Engineer: The target is 6-carboxy-5,6,7,8-tetrahydropterin synthase from Planctomycetota, possibly one domain of it: MIIQKQYKFYAAHRNEQLKDKCRNLHGHRYGLVCHFEVERTGALSTLFGDFDAKIEPYLKEHYDHGMLINRTDPLYETLQDHERRTGERFRFKVFDAPTTVENLAFTLFSEITEMGFRLAQLEVRETDSSVITYTREDWIADNRDASRLTGGKKSAVTE

The starting minibinder is: MSEEELRILELALKGDGEELSEEEAEELVELVEEYAKEQGGLNKIYKEVDEDEFITLHFKEEENGDVRLMLVRFEENPDTGEITEHIHRFRITD

The predicted pose of the binder on its target:
Amino acid sequence: MIIQKQYKFYAAHRNEQLKDKCRNLHGHRYGLVCHFEVERTGALSTLFGDFDAKIEPYLKEHYDHGMLINRTDPLYETLQDHERRTGERFRFKVFDAPTTVENLAFTLFSEITEMGFRLAQLEVRETDSSVITYTREDWIADNRDASRLTGGKKSAVTE
Amino acid sequence: MSEEELRILELALKGDGEELSEEEAEELVELVEEYAKEQGGLNKIYKEVDEDEFITLHFKEEENGDVRLMLVRFEENPDTGEITEHIHRFRITD
Repeated sequence: MIIQKQYKFYAAHRNEQLKDKCRNLHGHRYGLVCHFEVERTGALSTLFGDFDAKIEPYLKEHYDHGMLINRTDPLYETLQDHERRTGERFRFKVFDAPTTVENLAFTLFSEITEMGFRLAQLEVRETDSSVITYTREDWIADNRDASRLTGGKKSAVTE
Repeated sequence: MSEEELRILELALKGDGEELSEEEAEELVELVEEYAKEQGGLNKIYKEVDEDEFITLHFKEEENGDVRLMLVRFEENPDTGEITEHIHRFRITD
């Protein structure tokens, strides 16, 4: 049986490796649609509560109103220097690759899987017109071949 | 695969099947922290086991110093080509 759950969060990011306007820091309202594989062993209302009870606080704490940033982006060090000088605190979600939609999808798929849920697929909406469907097969492939995640081989097409 | 990656994976596989000693748990936490610095915070180790099986280890250090691990074993069915995963989640404290 498949259960769908929808989530959202607002975050800023940039792709520091591009030469177009996406190199500027900008924000998105990210939309998520999780397709969970479940075995029906009890009331479905309990399962819905379990998903929300783990996923909503996690997104609020780590993603929402934060900055998605590649650890090697020079802007990250600059913003950390600001934190040290002023005592201000930013919410960073730090990636070890460019913050492309496919790297976000892989990261979220892995994090939701670690929470104990089985995903068949994850849809990630970056803009009104830009949505990816990230399947469990994509996740298996990215687990086997990390070259898609490092951003160093073939560039991602999305922004 | 590096000696560091091999040791991390060895300790994680042992922790999956039985409890680590206090020394082994401390070693794993230290290795994970050092690996993150060296790799720019990379959270995944990959190992090919044989032609039909590979493993990934996902890990992160929490603010309290605990290490959360997700060990994923991927098995390919040689008759169908389908890949299934077996996931083991555990936490190491020092």

Analyst: All structures and binding effects here are computed, not measured.

Engineer: Binder Arg89, on the fourth strand, hydrogen-bonds to the backbone of target Thr113 and Glu114. How does Arg89Phe affect predicted affinity?

Analyst: It falls sharply, and the mutant has no reliable docked position. Phenylalanine's ring cannot donate hydrogen bonds to backbone carbonyls, so an anchor is probably lost. The starting design remains the template.

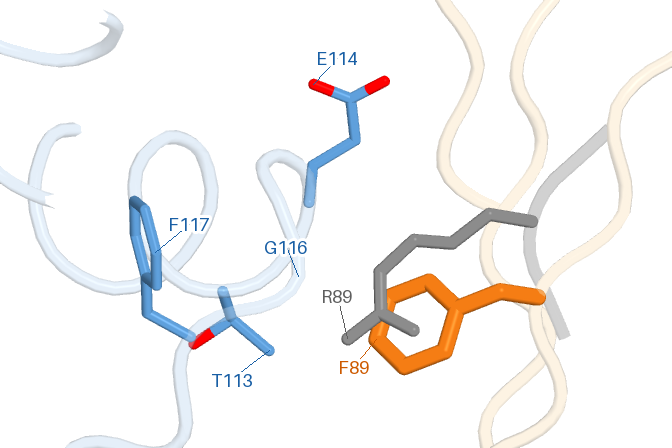
Arg89Phe near target Thr113, Glu114, Gly116 and Phe117, with the old side chain gray, the new one orange and target residues blue. In every panel, a dashed line is a polar contact in that particular model; the discussion ignores those that don't recur across predictions.

Engineer: Binder Arg68, on the third strand, forms a salt bridge with target Glu114. Tell me what Arg68Tyr does to affinity.

Analyst: It lowers predicted affinity and leaves the binding mode uncertain. Tyrosine has no positive charge to pair with the glutamate, which may explain the loss.

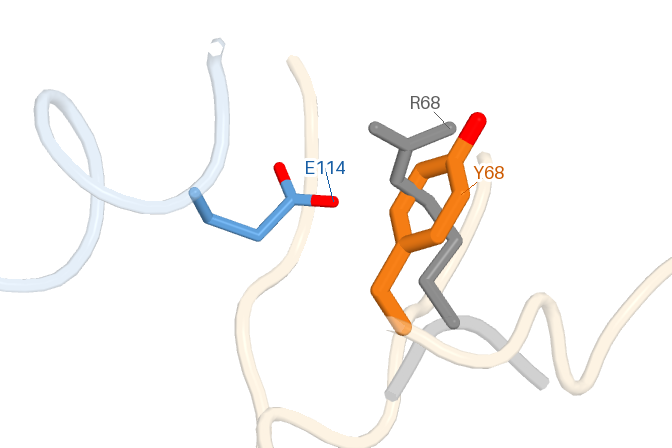
Arg68Tyr beside target Glu114, with the mutant overlaid on the earlier pose.

Engineer: On the fourth strand, binder Glu85 pairs with target Arg118 and Arg136, while Arg89 holds the target backbone. Would you expect Glu85Asp+Arg89Glu to help engagement?

Analyst: No, it should hinder it severely, and no trustworthy pose emerges. Aspartate may be too short for the arginines, and glutamate would face backbone oxygens with a negative charge. Their separate effects are unknown.

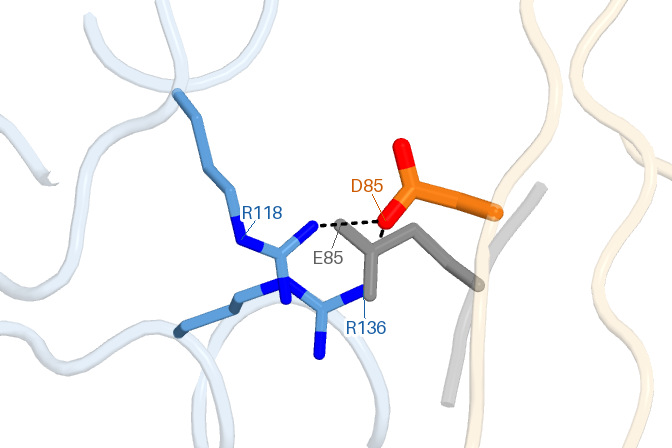
Glu85Asp with target Arg118 and Arg136.

Engineer: Binder Ile83, on that same strand, rests against target Ile140. Is Ile83Met tolerated without loss of affinity?

Analyst: No, predicted affinity is lost, and the binder's placement becomes doubtful. Both residues are hydrophobic, but branched isoleucine may support the strand and fit this spot better than flexible methionine.

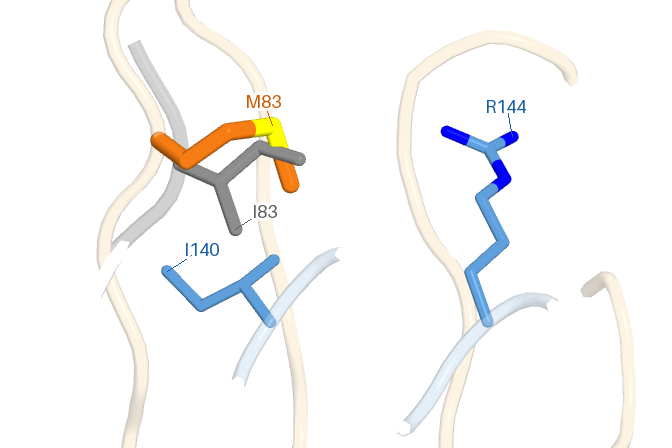
Ile83Met near target Ile140 and Arg144.

Engineer: Binder Leu42, in a loop, only grazes target Asp96. Describe the effect of Leu42Tyr on predicted affinity.

Analyst: It holds about steady. The tyrosine lies against target Ser110 and Glu111, but that added contact brings no clear benefit, so the template keeps leucine.

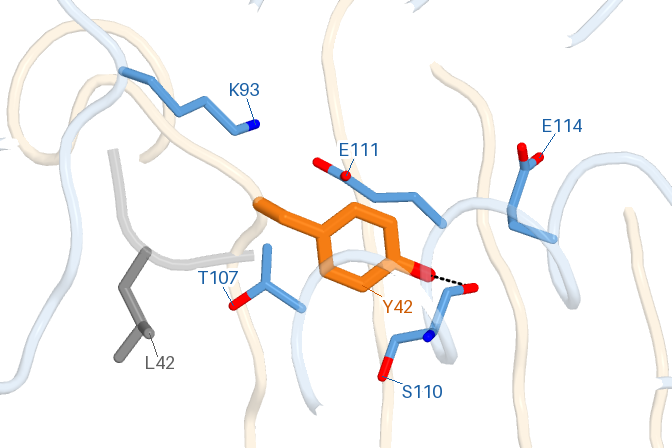
Leu42Tyr near target Ser110, Glu111 and Glu114, with the old binder overlaid on the new pose.

Engineer: Its neighbour, binder Gly41, also just brushes target Asp96. What does Gly41Gln do to affinity?

Analyst: It raises predicted affinity, and this mutant becomes the template. The glutamine packs against target Lys93 and the binder shifts. Binder Glu38 now pairs with target Arg71 and touches Val94, and binder Leu42 meets target Ser110, although binder Arg89 loses its bond to the target's Glu114 backbone. Adding a side chain probably helps seat the whole loop against the target.

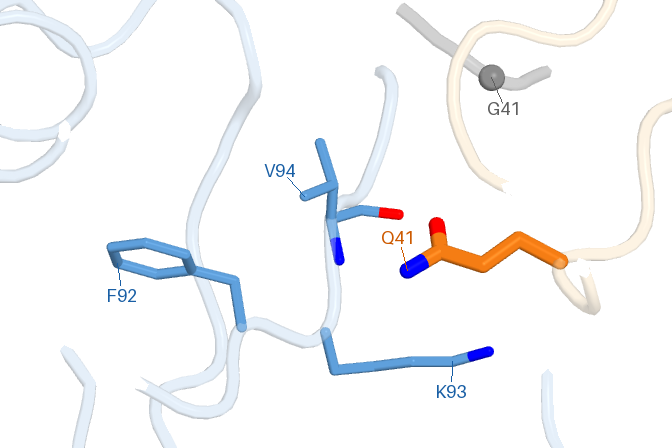
Gly41Gln beside target Phe92, Lys93 and Val94, with the old binder overlaid on the new pose.

Engineer: Binder His58, on the second strand, hydrogen-bonds to target Asn143. Should His58Phe help the binder engage?

Analyst: Yes, it is predicted to help, and it joins the template. The hydrogen bond goes, as does binder Thr56's packing on target Asn143, but the new ring nestles against target Phe106, Ser110 and Trp139. This largely aromatic patch seems to prefer a larger, less polar ring.

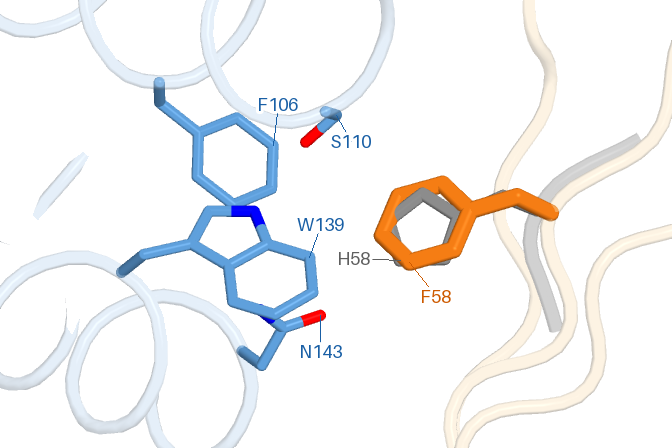
His58Phe among target Phe106, Ser110, Trp139 and Asn143.

Engineer: Binder Tyr46 and Phe54, on the first and second strands, both lean on target Asn143 and Arg144. Is Tyr46Ala+Phe54Trp tolerated?

Analyst: Yes, and predicted affinity even improves, so both changes carry forward. Trp54 keeps those contacts and extends to target Ser147, which binder Glu48 now touches too. Ala46 sits against target Ala146 and Ser147, and its backbone hydrogen-bonds to target Thr150. Shrinking one side chain while enlarging the other may let the sheet fit this helix more closely, but neither can be credited alone.

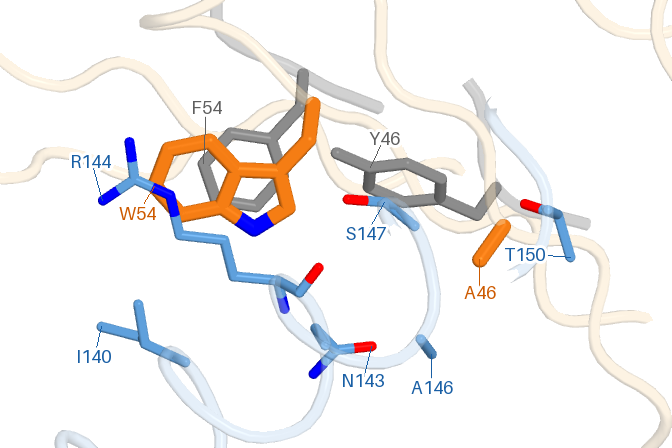
Tyr46Ala+Phe54Trp along target Asn143, Arg144, Ala146, Ser147 and Thr150.

Engineer: Binder Val49, on the first strand, has no lasting target contact, and Arg68 still pairs with target Glu114. How does predicted affinity respond to Val49Leu+Arg68Val?

Analyst: It drops steeply. Leu49 stays off the target, while Val68 touches target Glu114 without any charge pairing. Binder Gln41 also loses a hydrogen bond to the target's Val94 backbone, though binder Arg89 regains its bond to target Glu114. The missing salt bridge is the likelier cause.

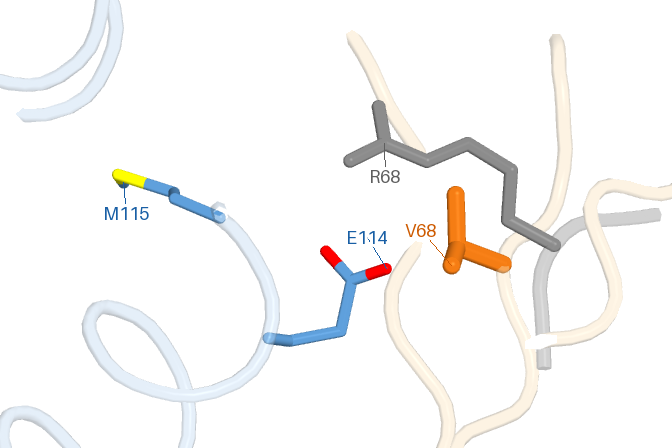
Arg68Val near target Glu114 and Met115.

Engineer: Binder Lys60, on the second strand, also forms a salt bridge with target Glu114, while binder Glu63, in a loop, makes no consistent contact. Tell me what Lys60Phe+Glu63Asn does.

Analyst: It lowers predicted affinity. Asn63 hydrogen-bonds to target Glu61. Phe60 covers target Ser110, Glu111 and Glu114, and binder Leu42 leaves those same residues for target Thr107. The ring may crowd out the leucine while sacrificing a charge pair, though the two changes aren't separated.

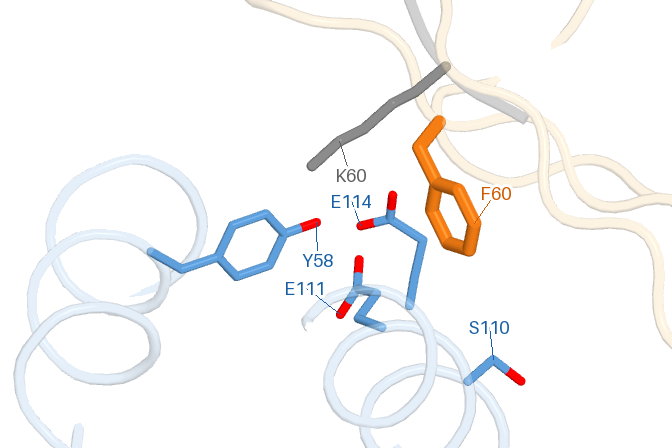
Lys60Phe near target Tyr58, Ser110, Glu111 and Glu114.

Engineer: In the template, binder Leu42 lies against target Ser110, Glu111 and Glu114. Would you expect Leu42Met to help?

Analyst: No, predicted engagement seems unaffected. Methionine covers the same residues, with some reshuffling of hydrogen bonds at binder Gln41 and Arg89. This spot appears to accept different bulky side chains, and leucine stays.

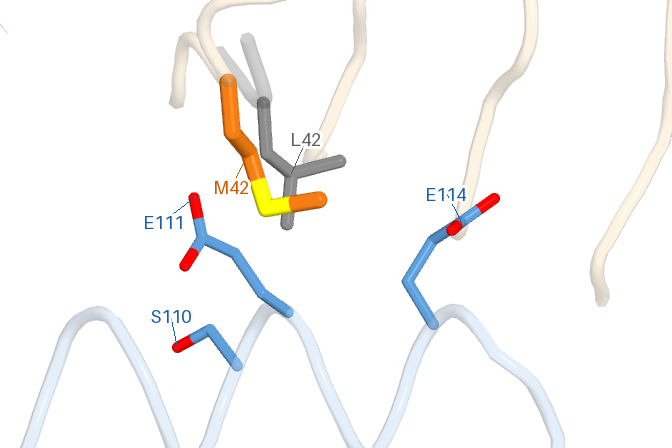
Leu42Met against target Ser110, Glu111 and Glu114.

Engineer: Binder Lys47, on the first strand, skims target Ser147 and Thr150, and Arg68 has its bridge to target Glu114. Is Lys47Ala+Arg68Val tolerated?

Analyst: No, the predicted loss is large. Neither new residue keeps steady contact, and the pose moves. Binder Gln41 lets go of the target's Phe92 backbone, binder Glu48 leaves target Ser147, and binder Trp54 leaves target Asn143. Suspicion again falls on removing the arginine.

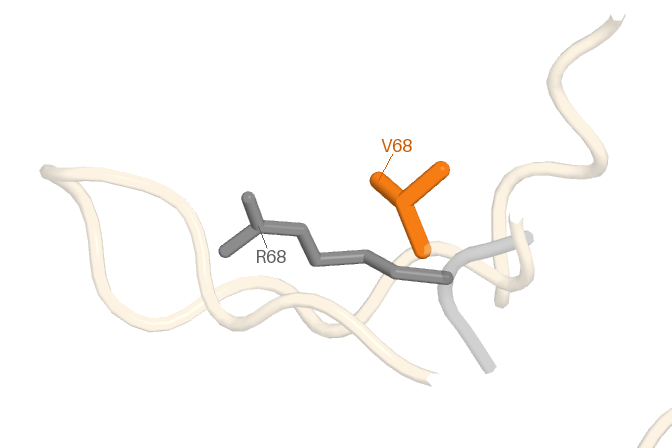
Arg68Val, with the old binder overlaid on the new pose and no target residue near enough to draw.

Engineer: Then describe Lys47Ala alone, at that position on the fringe of target Ser147 and Thr150.

Analyst: Predicted affinity is essentially level, so the template stands. Alanine still just brushes the target. Contacts appear from binder Met1, Leu13 and Glu48 to the target's C-terminal stretch, without clear gain. The lysine looks dispensable, which points to Arg68Val in the previous mutant.

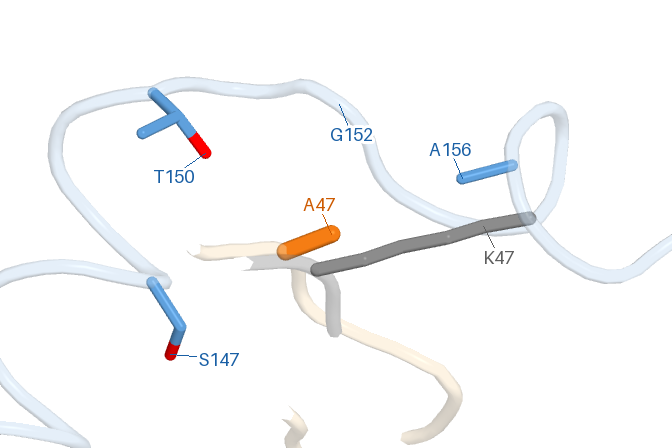
Lys47Ala near target Ser147, Thr150, Gly152 and Ala156.

Engineer: And what does Val49Leu do alone, given that binder Val49 stays clear of the target?

Analyst: It leaves predicted affinity about unchanged and isn't kept. Leucine makes no steady contact either. Both changes that accompany Arg68Val are thus neutral alone, strengthening the case against it.

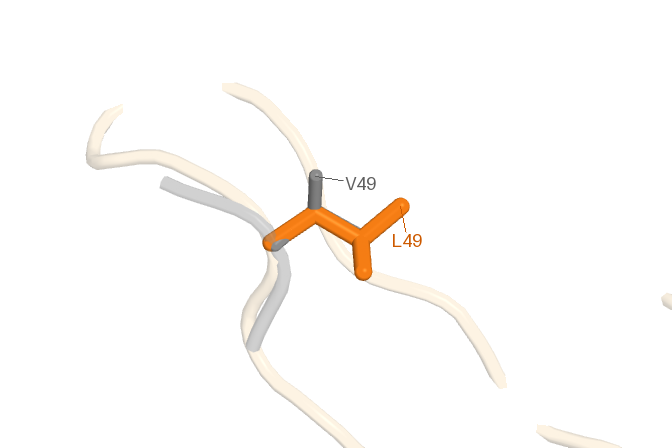
Val49Leu, with no target residue close enough to draw.

Engineer: Binder Leu42 covers target Ser110, Glu111 and Glu114, and binder Phe74, on the third strand, packs against target Trp139, Ile140 and Asn143. Should Leu42Phe+Phe74Asp help?

Analyst: No, it should hinder engagement. Phe42 keeps the leucine's contacts. Asp74 still touches target Ile140 and gains a salt bridge to Arg144, but abandons Trp139 and Asn143. The binder shifts, loosening its Gln41 and Ala46 contacts despite new hydrogen bonds from its Lys44. Since position 42 accepts other bulky residues, swapping a ring for a charge on a hydrophobic patch is the likelier cost, though it isn't isolated.

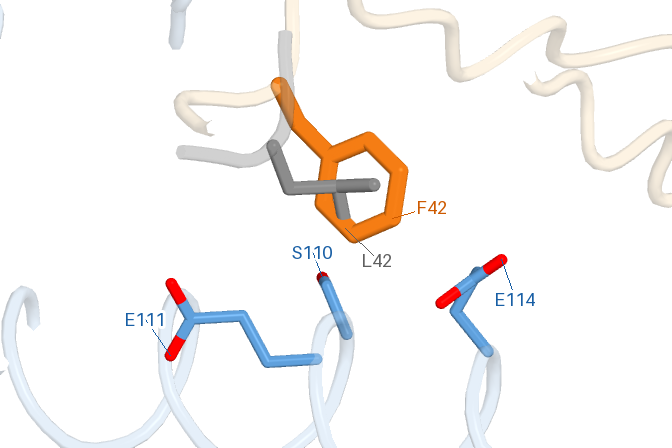
Leu42Phe against target Ser110, Glu111 and Glu114.

Engineer: Binder Phe58 sits against target Phe106, Ser110 and Trp139. Does affinity survive Phe58Tyr?

Analyst: Yes, predicted affinity is about the same, and phenylalanine stays. Tyrosine hydrogen-bonds to target Ser110, Trp139 and Asn143 and keeps packing on Ser110 and Trp139, but not Phe106. The new bonds may only repay the cost of stripping water from the hydroxyl, suggesting that the ring is what counts.

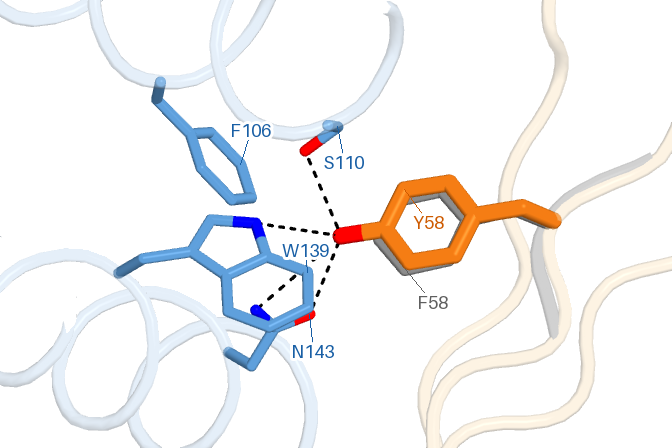
Phe58Tyr among target Phe106, Ser110, Trp139 and Asn143.

Engineer: Binder Arg68 pairs with target Glu114, and binder Glu85 with target Arg118 and Arg136. What happens to predicted affinity with Arg68Lys+Glu85Gln?

Analyst: It falls. Lys68 preserves its salt bridge, but neutral Gln85 loses the pairing with both arginines and only skirts them. That lost charge is the more plausible cause, although lysine may also be an imperfect substitute.

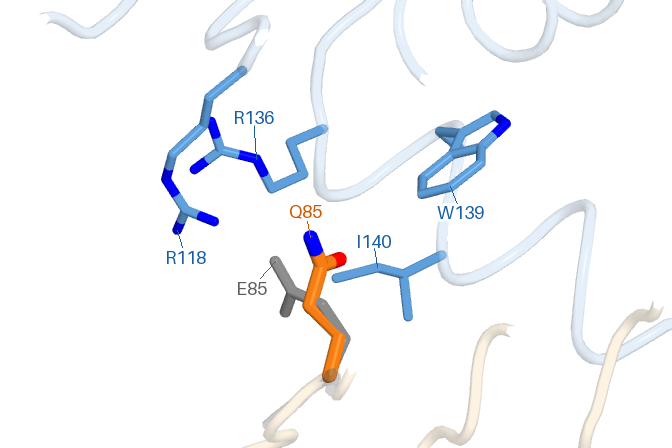
Glu85Gln near target Arg118, Arg136, Trp139 and Ile140.

Engineer: Which design comes out best overall?

Analyst: The template carrying Gly41Gln+Tyr46Ala+Phe54Trp+His58Phe. It is predicted to bind far better than the starting design, with a confidently modelled interface: MSEEELRILELALKGDGEELSEEEAEELVELVEEYAKEQGQLNKIAKEVDEDEWITLFFKEEENGDVRLMLVRFEENPDTGEITEHIHRFRITD

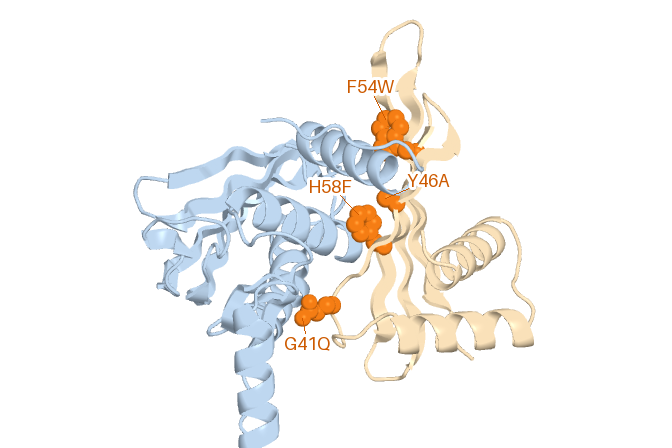
The final complex, with the target pale blue, the binder pale orange and side chains that differ from the start as orange spheres.

Engineer: What does this target want from a binder?

Analyst: The predictions favor a sheet with a hydrophobic centre laid across the target's helices. That means phenylalanine or tyrosine at binder position 58 against target Trp139, with binder Phe74 and Ile83 on target Ile140. Small Ala46 together with large Trp54 suits the target helix around Asn143 to Ser147. In the binder's loop, Gln41 reaches the target strand at Phe92 to Val94, while position 42 takes several bulky side chains.

Around that centre, they favor complementary polar groups: binder Arg68, and probably Lys60, for target Glu114, binder Glu85 for target Arg118 and Arg136, and binder Arg89 for the target backbone at Thr113. Avoid removing or reversing those charges, putting an acid at binder position 74, or trading Ile83 for methionine. The changes tried at binder positions 47 and 49 make little predicted difference, and extra contacts alone do not guarantee a gain.